Side-chain changes in a minibinder against a Nocardia recombinase domain

The binder covers a mixed surface on its target, a resolvase/invertase-type recombinase catalytic domain-containing protein from Nocardia. The site includes a strand with backbone available for hydrogen bonding, the end of a nearby helix and part of a proline-rich tail. The binder has 87 residues and meets this surface mainly through its fifth helix and C-terminal loop. All structures and binding outcomes here are computed predictions, not measurements.

Target sequence: MRSRPTAIGYLRTDVSGTARLRDQHEIRRLAVRLGYDFADMIVYDPKFGRPPLARLKAQATRLDAEAVIVPGPEHFDGGRVPESLVERLDVVTVRPEETYARRAAPPDPAQHSPASL

Starting binder sequence: MSEVEKLVKELVKEDPEAARYFKELAKEVGSEEKAIELLEKVYNENKKKNPELFSTEEQQKYALKQILWLLLRSVKGGGSFPIIFIQ

The two are predicted to dock like this:
């Protein structure tokens, strides 16, 4: 009931460039500061195909993650946080520090909470 | 009493999890008054941007609980004031 929420990290190597290690460190540090259990870091190299949004969502489901932490929205195609990602996951950016809260239908009283932690 | 203060009082009465989060937030920021101020800031900013997401009391309490949870995440590490977008 009171377990730590899980977060995973995501970045594109072509966007991070020479700052890739800094970006990974900052993602992990932010996850710790926000009280997440940090379970995985997905580092995507675009030389190996299209951005793996479906794999990111599948990994979040497998790990029961509640948040995805990224260096910034420029790491997503189109430079925006994808709508399909925020359907079920909070998306946290490092720079600037912002949170895109997951979408949800209005809940029945006392039964459902989007932050069910 | 402000809209948010009223909503917080109702929410914590009916939702033990929200009550726990609010108490913890108040402890982290120093007082219940400061916690309500922070909740009001984020709530009102989002309501202004997307008023349709705050049309019913159910939606208002739902958004407030999301904000409460995310604020608690953000303040536990002593960070800057968070920017939170309700979707």
């Amino acid at each position: 009931m009171r377990s730590r929420p899980t977060a995973i990290g995501y970045l594109r190597t072509d966007v991070s460039g020479t700052a890739r290690l800094r970006d990974q460190h900052e993602i992990r540090r932010l996850a710790v500061r926000l009280g997440y259990d940090f379970a995985d870091m997905i580092v995507y190299d675009p030389k190996f195909g299209r951005p793996p949004l479906a794999r990111l969502k599948a990994q979040a489901t497998r790990l029961d993650a509640e948040a995805v932490i990224v260096p910034g929205p420029e790491h997503f195609d189109g430079g925006r946080v994808p709508e399909s990602l925020v359907e079920r996951l909070d998306v946290v950016t490092v720079r600037p520090e912002e949170t895109y809260a997951r979408r949800a239908a209005p809940p029945d009283p006392a039964q459902h909470s989007p932050a069910s932690l | 009493m402000s809209e948010v203060e009223k909503l917080v009082k109702e929410l914590v009465k009916e939702d033990p999890e929200a009550a726990r989060y609010f108490k913890e937030l108040a402890k982290e920021v120093g007082s219940e008054e400061k916690a309500i101020e922070l909740l009001e800031k984020v709530y009102n900013e989002n309501k202004k941007k997307n008023p349709e997401l705050f049309s019913t009391e159910e939606q208002q309490k739902y958004a407030l609980k999301q904000i409460l949870w995310l604020l608690l995440r953000s303040v536990k590490g002593g960070g800057s004031f968070p920017i939170i977008f309700i979707q």

Each round alters the working design, meaning the best binder so far, which at first is the starting sequence. In round 1, grafting E17F onto helix 2 leaves the predicted grip on the target about the same. Binder E17 only grazes target S113, A115 and S116, whereas the phenylalanine rests against target D108 and P109. The binder shifts, and its Y21 gains a hydrogen bond to the backbone of target P107 while its R73 and I83 lose theirs to target L34 and T99. These effects may cancel, and the change is not kept.

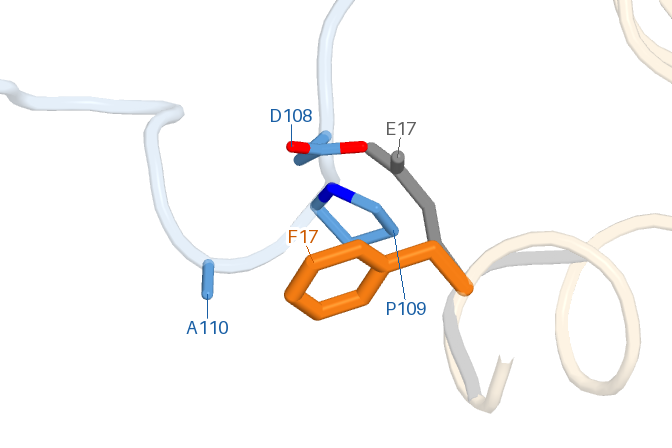
E17F near target D108, P109 and A110, with the old binder laid onto the new pose, the old side chain gray, the new one orange and target residues blue. In every panel, a dashed line is a polar contact in that particular model; only those that persist from model to model count as bonds in the text.

Round 2 introduces Y62G+Q66W+Q87M, and predicted affinity worsens greatly. In helix 5 of the working design, Y62 lies against target A104, and Q66 hydrogen-bonds to the backbone of target R102 and touches P114. The binder's terminal Q87 meets target V86 and R103. The variant cannot be placed reliably on the target, so no single change can be blamed, and all three are dropped.

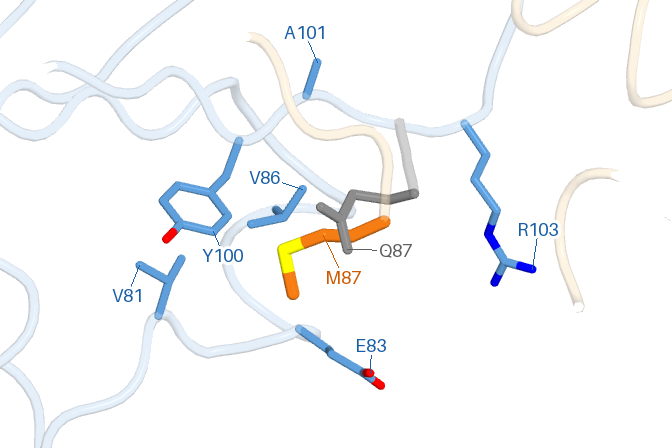
Q87M with target V86, Y100 and R103.

With G77S in round 3, predicted binding goes down. Binder G77, in helix 5, makes only glancing contact with target R33. Serine hydrogen-bonds to that residue's backbone and presses against both R33 and L34 of the target, but the binder moves. The added contacts may come at the expense of the fit elsewhere, and glycine stays.

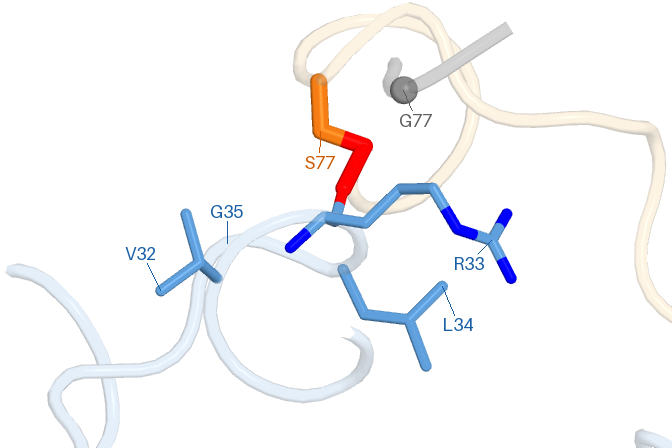
G77S beside target V32, R33, L34 and G35.

Round 4 makes the change G77A, and the predicted outcome is a steep decline in binding. Although alanine adds just a methyl group near target R33, no dependable bound arrangement emerges. Size alone is an unlikely cause, since the larger serine does less harm. The backbone freedom of glycine may matter here, with serine's hydrogen bond partly making up for its loss.

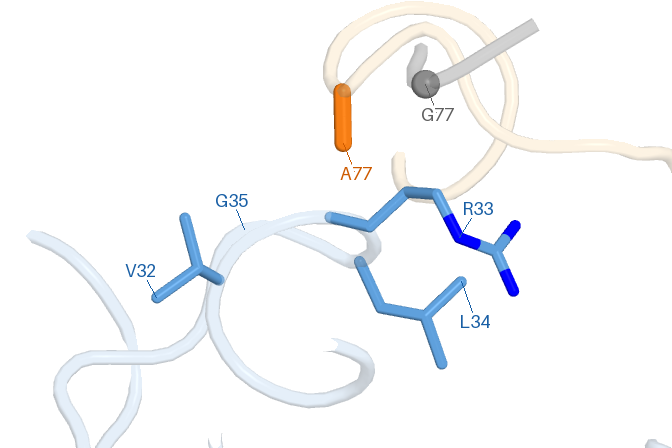
G77A beside target V32, R33, L34 and G35.

Compared with the working design, the binder carrying K65L in round 5 shows essentially no change in predicted affinity. The helix 5 lysine touches target S113, while leucine finds no lasting partner. In a shifted pose, binder L70, R73 and F81 gain contacts with target D90, G35 and L34, respectively, but the binder's loop loses contacts with target E98 and T99. The trade appears even, and K65 is retained.

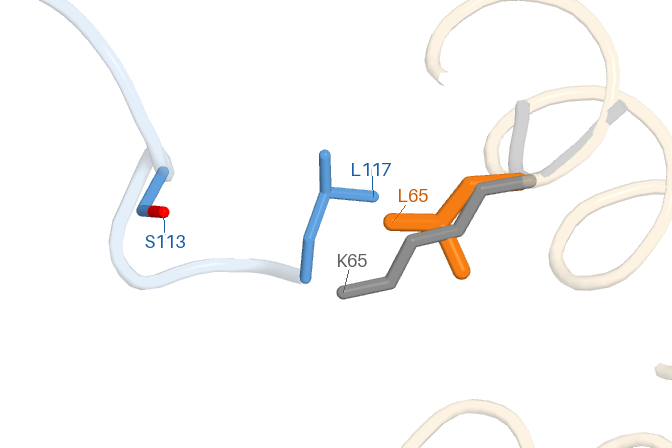
K65L with target S113 and L117.

Given R73V+G77L+Q87V in round 6, predicted binding drops. Binder R73, in helix 5, lies against target P5 and L34 and hydrogen-bonds to the L34 backbone. Valine touches target P5 and G35, but its side chain cannot form that bond. Binder L77 reaches target M1, R4 and G35 as the pose shifts, while V87 keeps target V86 and loses R103. The new packing seems not to repay what is lost, though the three effects cannot be separated.

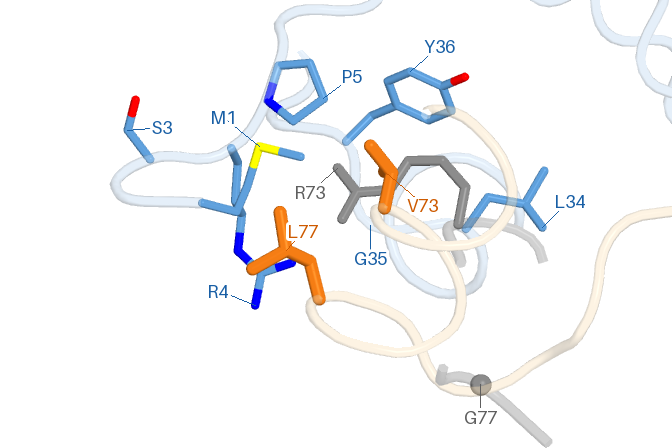
R73V+G77L among target M1, R4, P5, L34 and G35.

In round 7, placing Q59W on the working design loosens its predicted grip. The helix 5 glutamine rests on target P106. Aromatic rings often stack well on proline, but this tryptophan makes no consistent contact with the target, so the decline may reflect a contact removed without replacement.

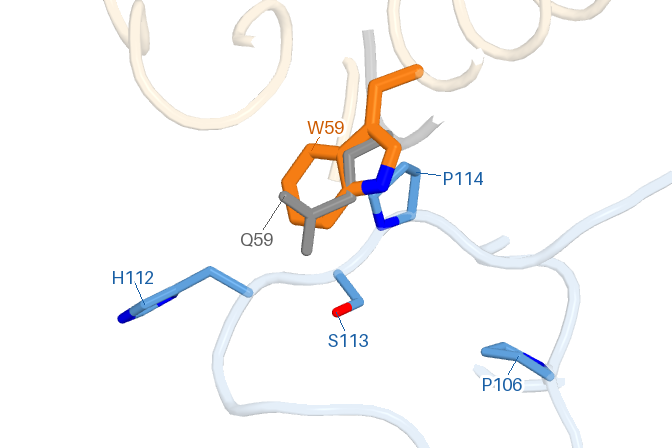
Q59W with target P106, H112, S113 and P114.

Round 8 brings E17V+Y62N+R73E, and computed affinity worsens sharply. Binder E17 has little contact to lose, but Y62 meets target A104 and R73 bonds to the backbone of target L34. Glutamate cannot donate a hydrogen bond to a backbone carbonyl as arginine can, which is one plausible cost. The variant's placement is too uncertain to confirm this.

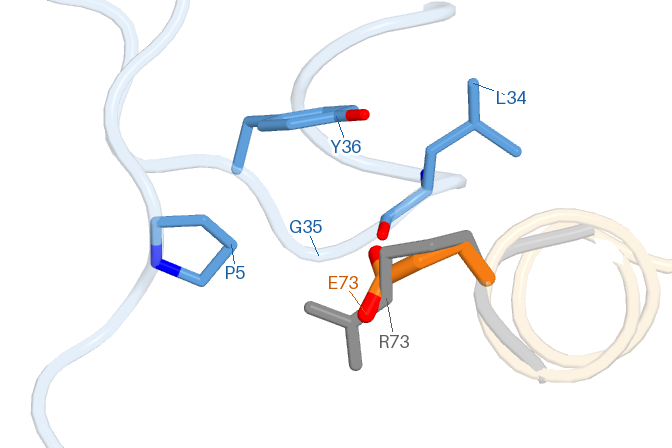
R73E, laid onto the earlier pose, with target P5, L34, G35 and Y36.

With Y62I+I83K+I84S in round 9, expected binding goes far down. In the binder's loop, I83 leans on target E98 and pairs its backbone with target T99, which binder I84 only brushes. Making both polar may disturb this pairing, but the tyrosine facing target A104 is replaced at the same time. No trustworthy pose is available to distinguish these effects.

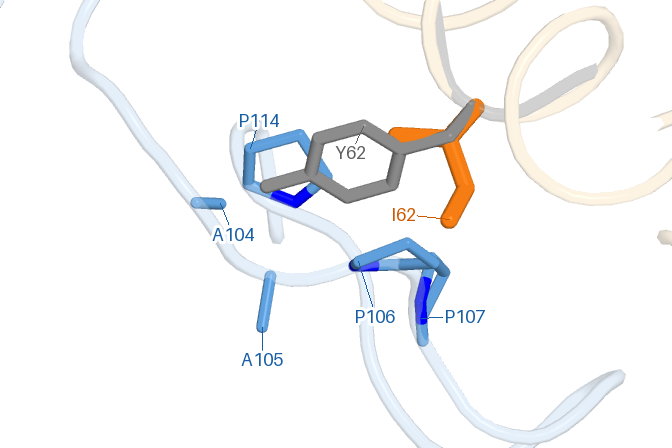
Y62I, laid onto the earlier pose, with target A104, P106 and P114.

Round 10 changes the binder's loop by F85K, and the result is a decline in predicted binding. The phenylalanine lies across target E98 and Y100, with backbone hydrogen bonds to target T99 and A101. Lysine keeps those bonds and adds a salt bridge to E98 and a hydrogen bond to Y100. Elsewhere, binder W69 gains contact with target R2, and binder R73 loses its bond to target L34. Exposed polar pairs compete with water and may be worth less here than the ring's packing.

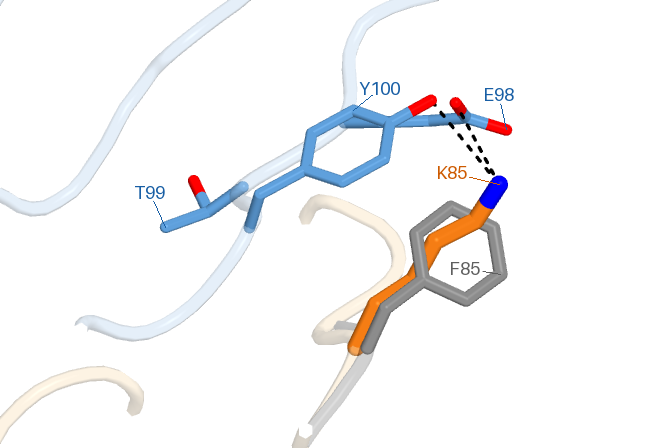
F85K against target E98, T99 and Y100.

Relative to the working design, the binder carrying Y21E+Q66Y+Q87R in round 11 shows a large loss of predicted affinity. Binder Y21, in helix 2, scarcely reaches target A115. Tyrosine at binder position 66 may be too bulky to preserve the bond to target R102, and arginine at 87 could put positive charge near target R103. Both ideas remain conjecture because the variant has no well-defined position on the target.

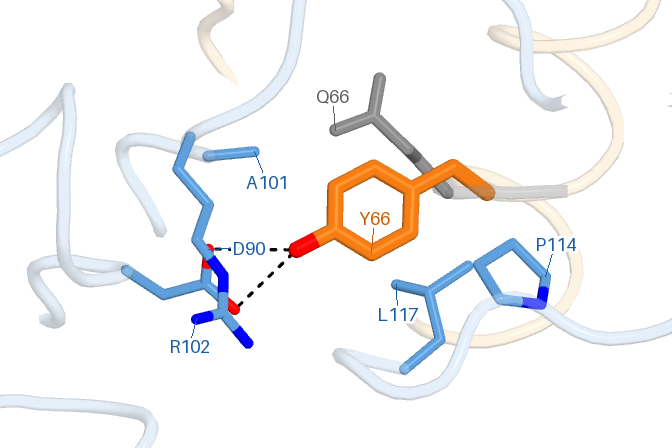
Q66Y with target D90, A101, R102 and P114.

Given L70Y in round 12, modelled binding stays about level. The helix 5 leucine sits on target T99 and A101. Tyrosine preserves both contacts and adds a hydrogen bond to target D90, but binder Y62 parts from target A104 and binder W69 from target P5. The site appears to accept a larger, more polar side chain without net benefit, and leucine stays.

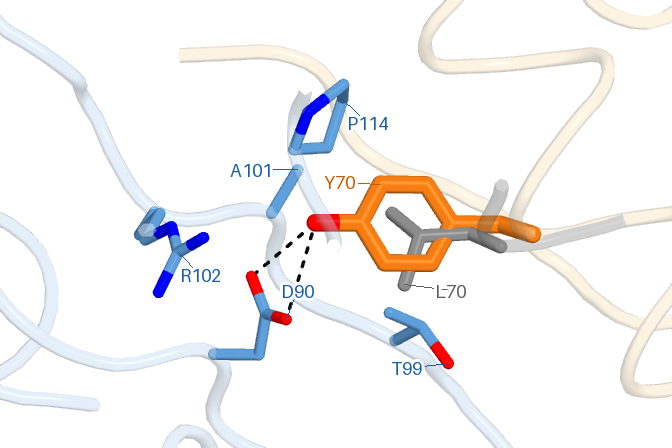
L70Y with target D90, T99 and A101.

In round 13, grafting Q66I+R73Y+G77Q onto the working design greatly loosens its predicted grip. These helix 5 changes remove the side chains that bond to the backbone of target R102 and L34, along with the glycine beside target R33. Any of them could contribute, and the complex is too uncertain for new contacts to be read.

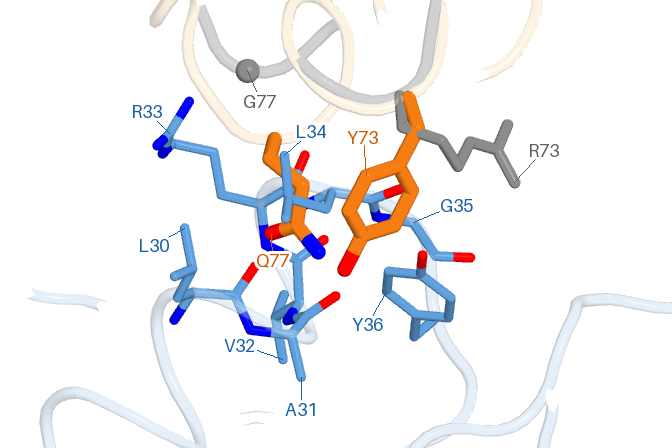
R73Y+G77Q, laid onto the earlier pose, with target R33, L34, G35 and Y36.

Round 14 introduces R20Q, and predicted affinity is roughly maintained. Binder R20, in helix 2, touches target R2, bringing two positive charges together. Glutamine removes that pairing and meets target M1 instead. The repulsion is probably minor at this end of the target chain, and the change is not carried forward.

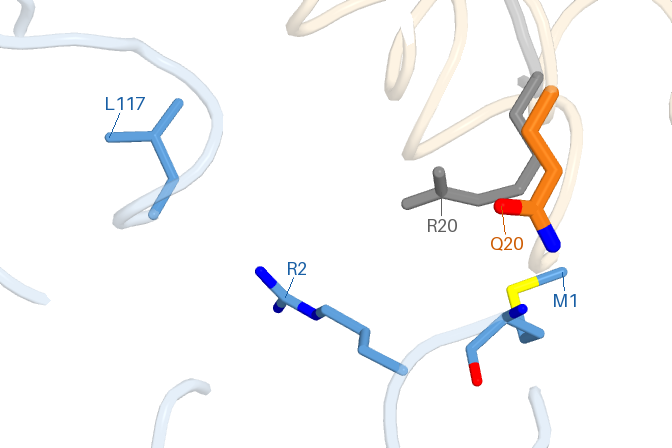
R20Q with target M1, R2 and L117.

With R20V+Y62W+G77D in round 15, computed binding falls steeply. The set removes the charge near target R2, enlarges the ring facing target A104 and puts an acid beside target R33. No credible pose results. Losing binder G77 is a reasonable suspect given rounds 3 and 4, but it is not isolated here. The working design is still the starting sequence.

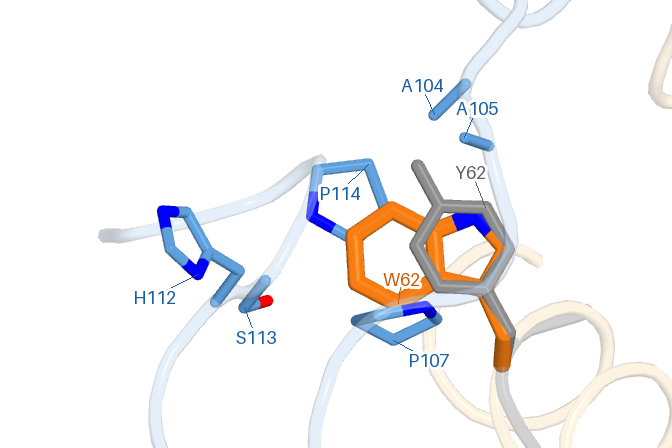
Y62W, laid onto the earlier pose, with target A104, A105, P107 and P114.

Round 16 makes the change F81S, and the predicted outcome is an improvement in binding. Neither residue at this binder loop position holds a steady contact with the target, so the contacts do not explain the gain. A small polar side chain may simply suit the loop better than an unpartnered aromatic ring. F81S enters the working design.

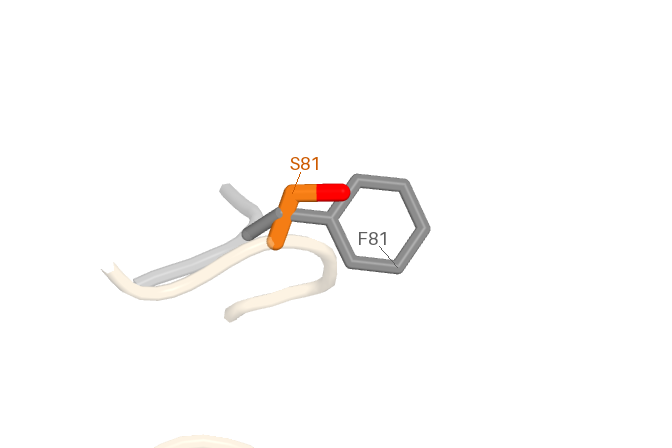
F81S, with no target residue close enough to be drawn.

Compared with this new working design, the binder carrying A19K+Y62L+S74Q in round 17 shows a large gain in predicted affinity. Binder position 19, in helix 2, has no lasting target contact before or after. In helix 5, L62 rests on target P106 where the tyrosine met A104, and position 74 stays peripheral, skimming target L34 and T99 in place of R33 and L34.

The pose also shifts. Binder L70 reaches target D90, and binder S81 and P82 settle against target E97 and E98. Binder I83 gives up its hold on the strand, while I84 now makes the backbone bonds to target T99 and A101 that F85 made in the starting design. This new alignment of the loop may underlie the gain, but no one change can be credited. All three join F81S in the working design.

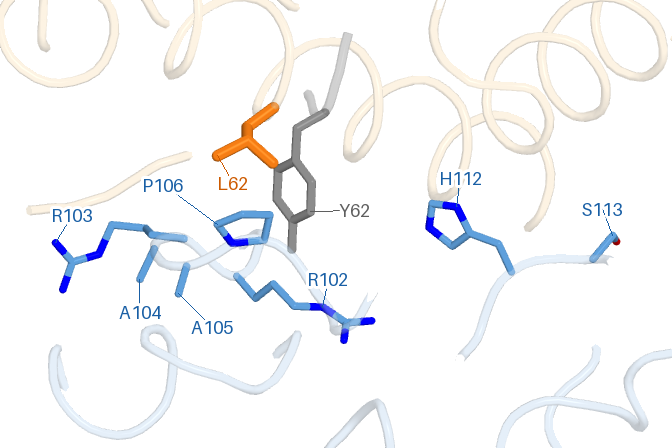
Y62L with target R103, A104, P106 and H112.

Given I84V in round 18, predicted binding drops sharply. Binder I84 now spans target E98 and Y100. Valine, one carbon smaller, keeps the backbone bonds and the Y100 contact but no longer reaches E98, and binder S81 and P82 lose their packing on target E97 and E98. New contacts form at target R33 and L34, while binder E17 approaches the like-charged target D108. Isoleucine's extra reach seems to help seat the loop along the strand, and it is retained.

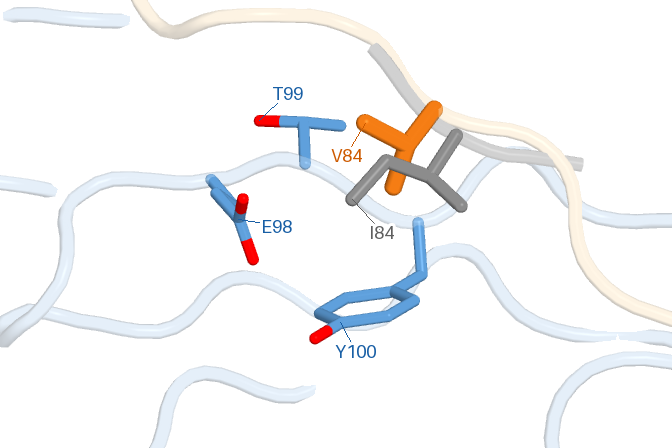
I84V against target E98, T99 and Y100.

In round 19, adding Q87R to the working design markedly weakens its predicted grip. The terminal glutamine only brushes target E83 and R103, and arginine skims these and nearby residues without forming a salt bridge. The pose shifts, separating binder S81, P82 and I86 from target E97, E98 and V86, respectively. A positive charge near target R102 and R103 may unsettle the loop, and Q87 stays.

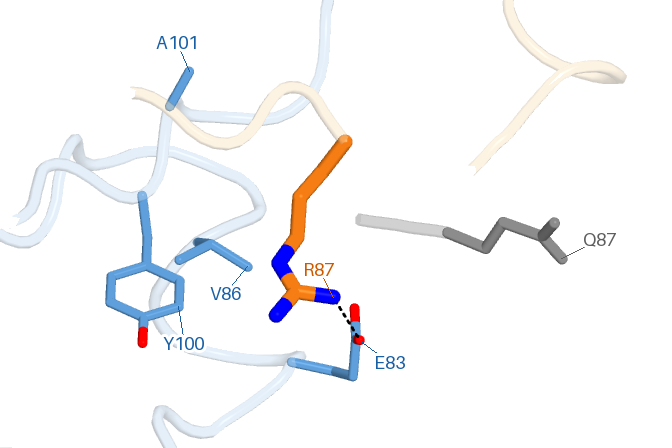
Q87R with target E83, V86, Y100 and A101, the old binder laid onto the new pose.

The best design overall carries A19K+Y62L+S74Q+F81S and is predicted to bind far better than the starting binder, with a confidently modelled interface.

Final binder sequence: MSEVEKLVKELVKEDPEAKRYFKELAKEVGSEEKAIELLEKVYNENKKKNPELFSTEEQQKLALKQILWLLLRQVKGGGSSPIIFIQ

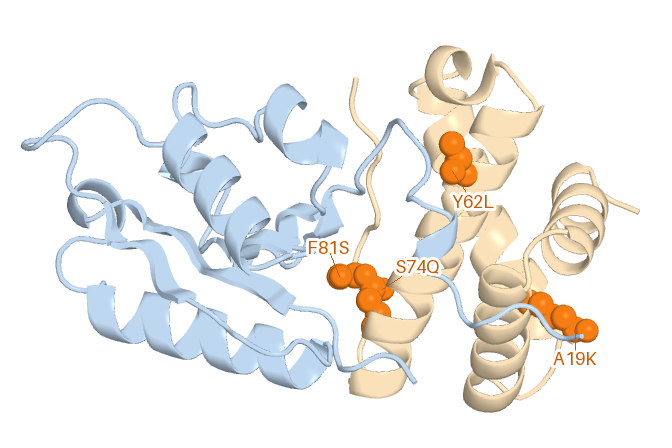
The whole final complex, with the target pale blue, the binder pale orange and side chains that differ from the start as orange spheres.

On this target, the predictions favor a binder loop that pairs with the strand and covers it with nonpolar side chains. Binder P82 and I84 supply backbone hydrogen bonds to target T99, I84 adds one to A101, and their side chains together cover target E98 and Y100. Binder F85 rests on target A101, and binder I86 fits against target V81, V86 and Y100 while its backbone bonds to R103. A small serine at binder position 81 lies against target E97.

Along helix 5, the favored pattern combines hydrophobic packing with hydrogen-bond donors. Binder L62 sits on target P106, and binder L70 on target D90, T99 and A101. Binder W69 and R73 both cover target P5 and Y36, with the arginine bonding to the backbone of target G35, while binder Q66 bonds to target D90. Binder L62, K19 and Q74 are supported only as a set.

The predictions argue against replacing binder G77, shortening I84 or placing arginine at 87 and, in the starting pose, against tryptophan at 59 or lysine at 85. An added hydrogen bond or salt bridge does not by itself raise predicted affinity, which appears to depend more on keeping helix 5 and the loop seated together.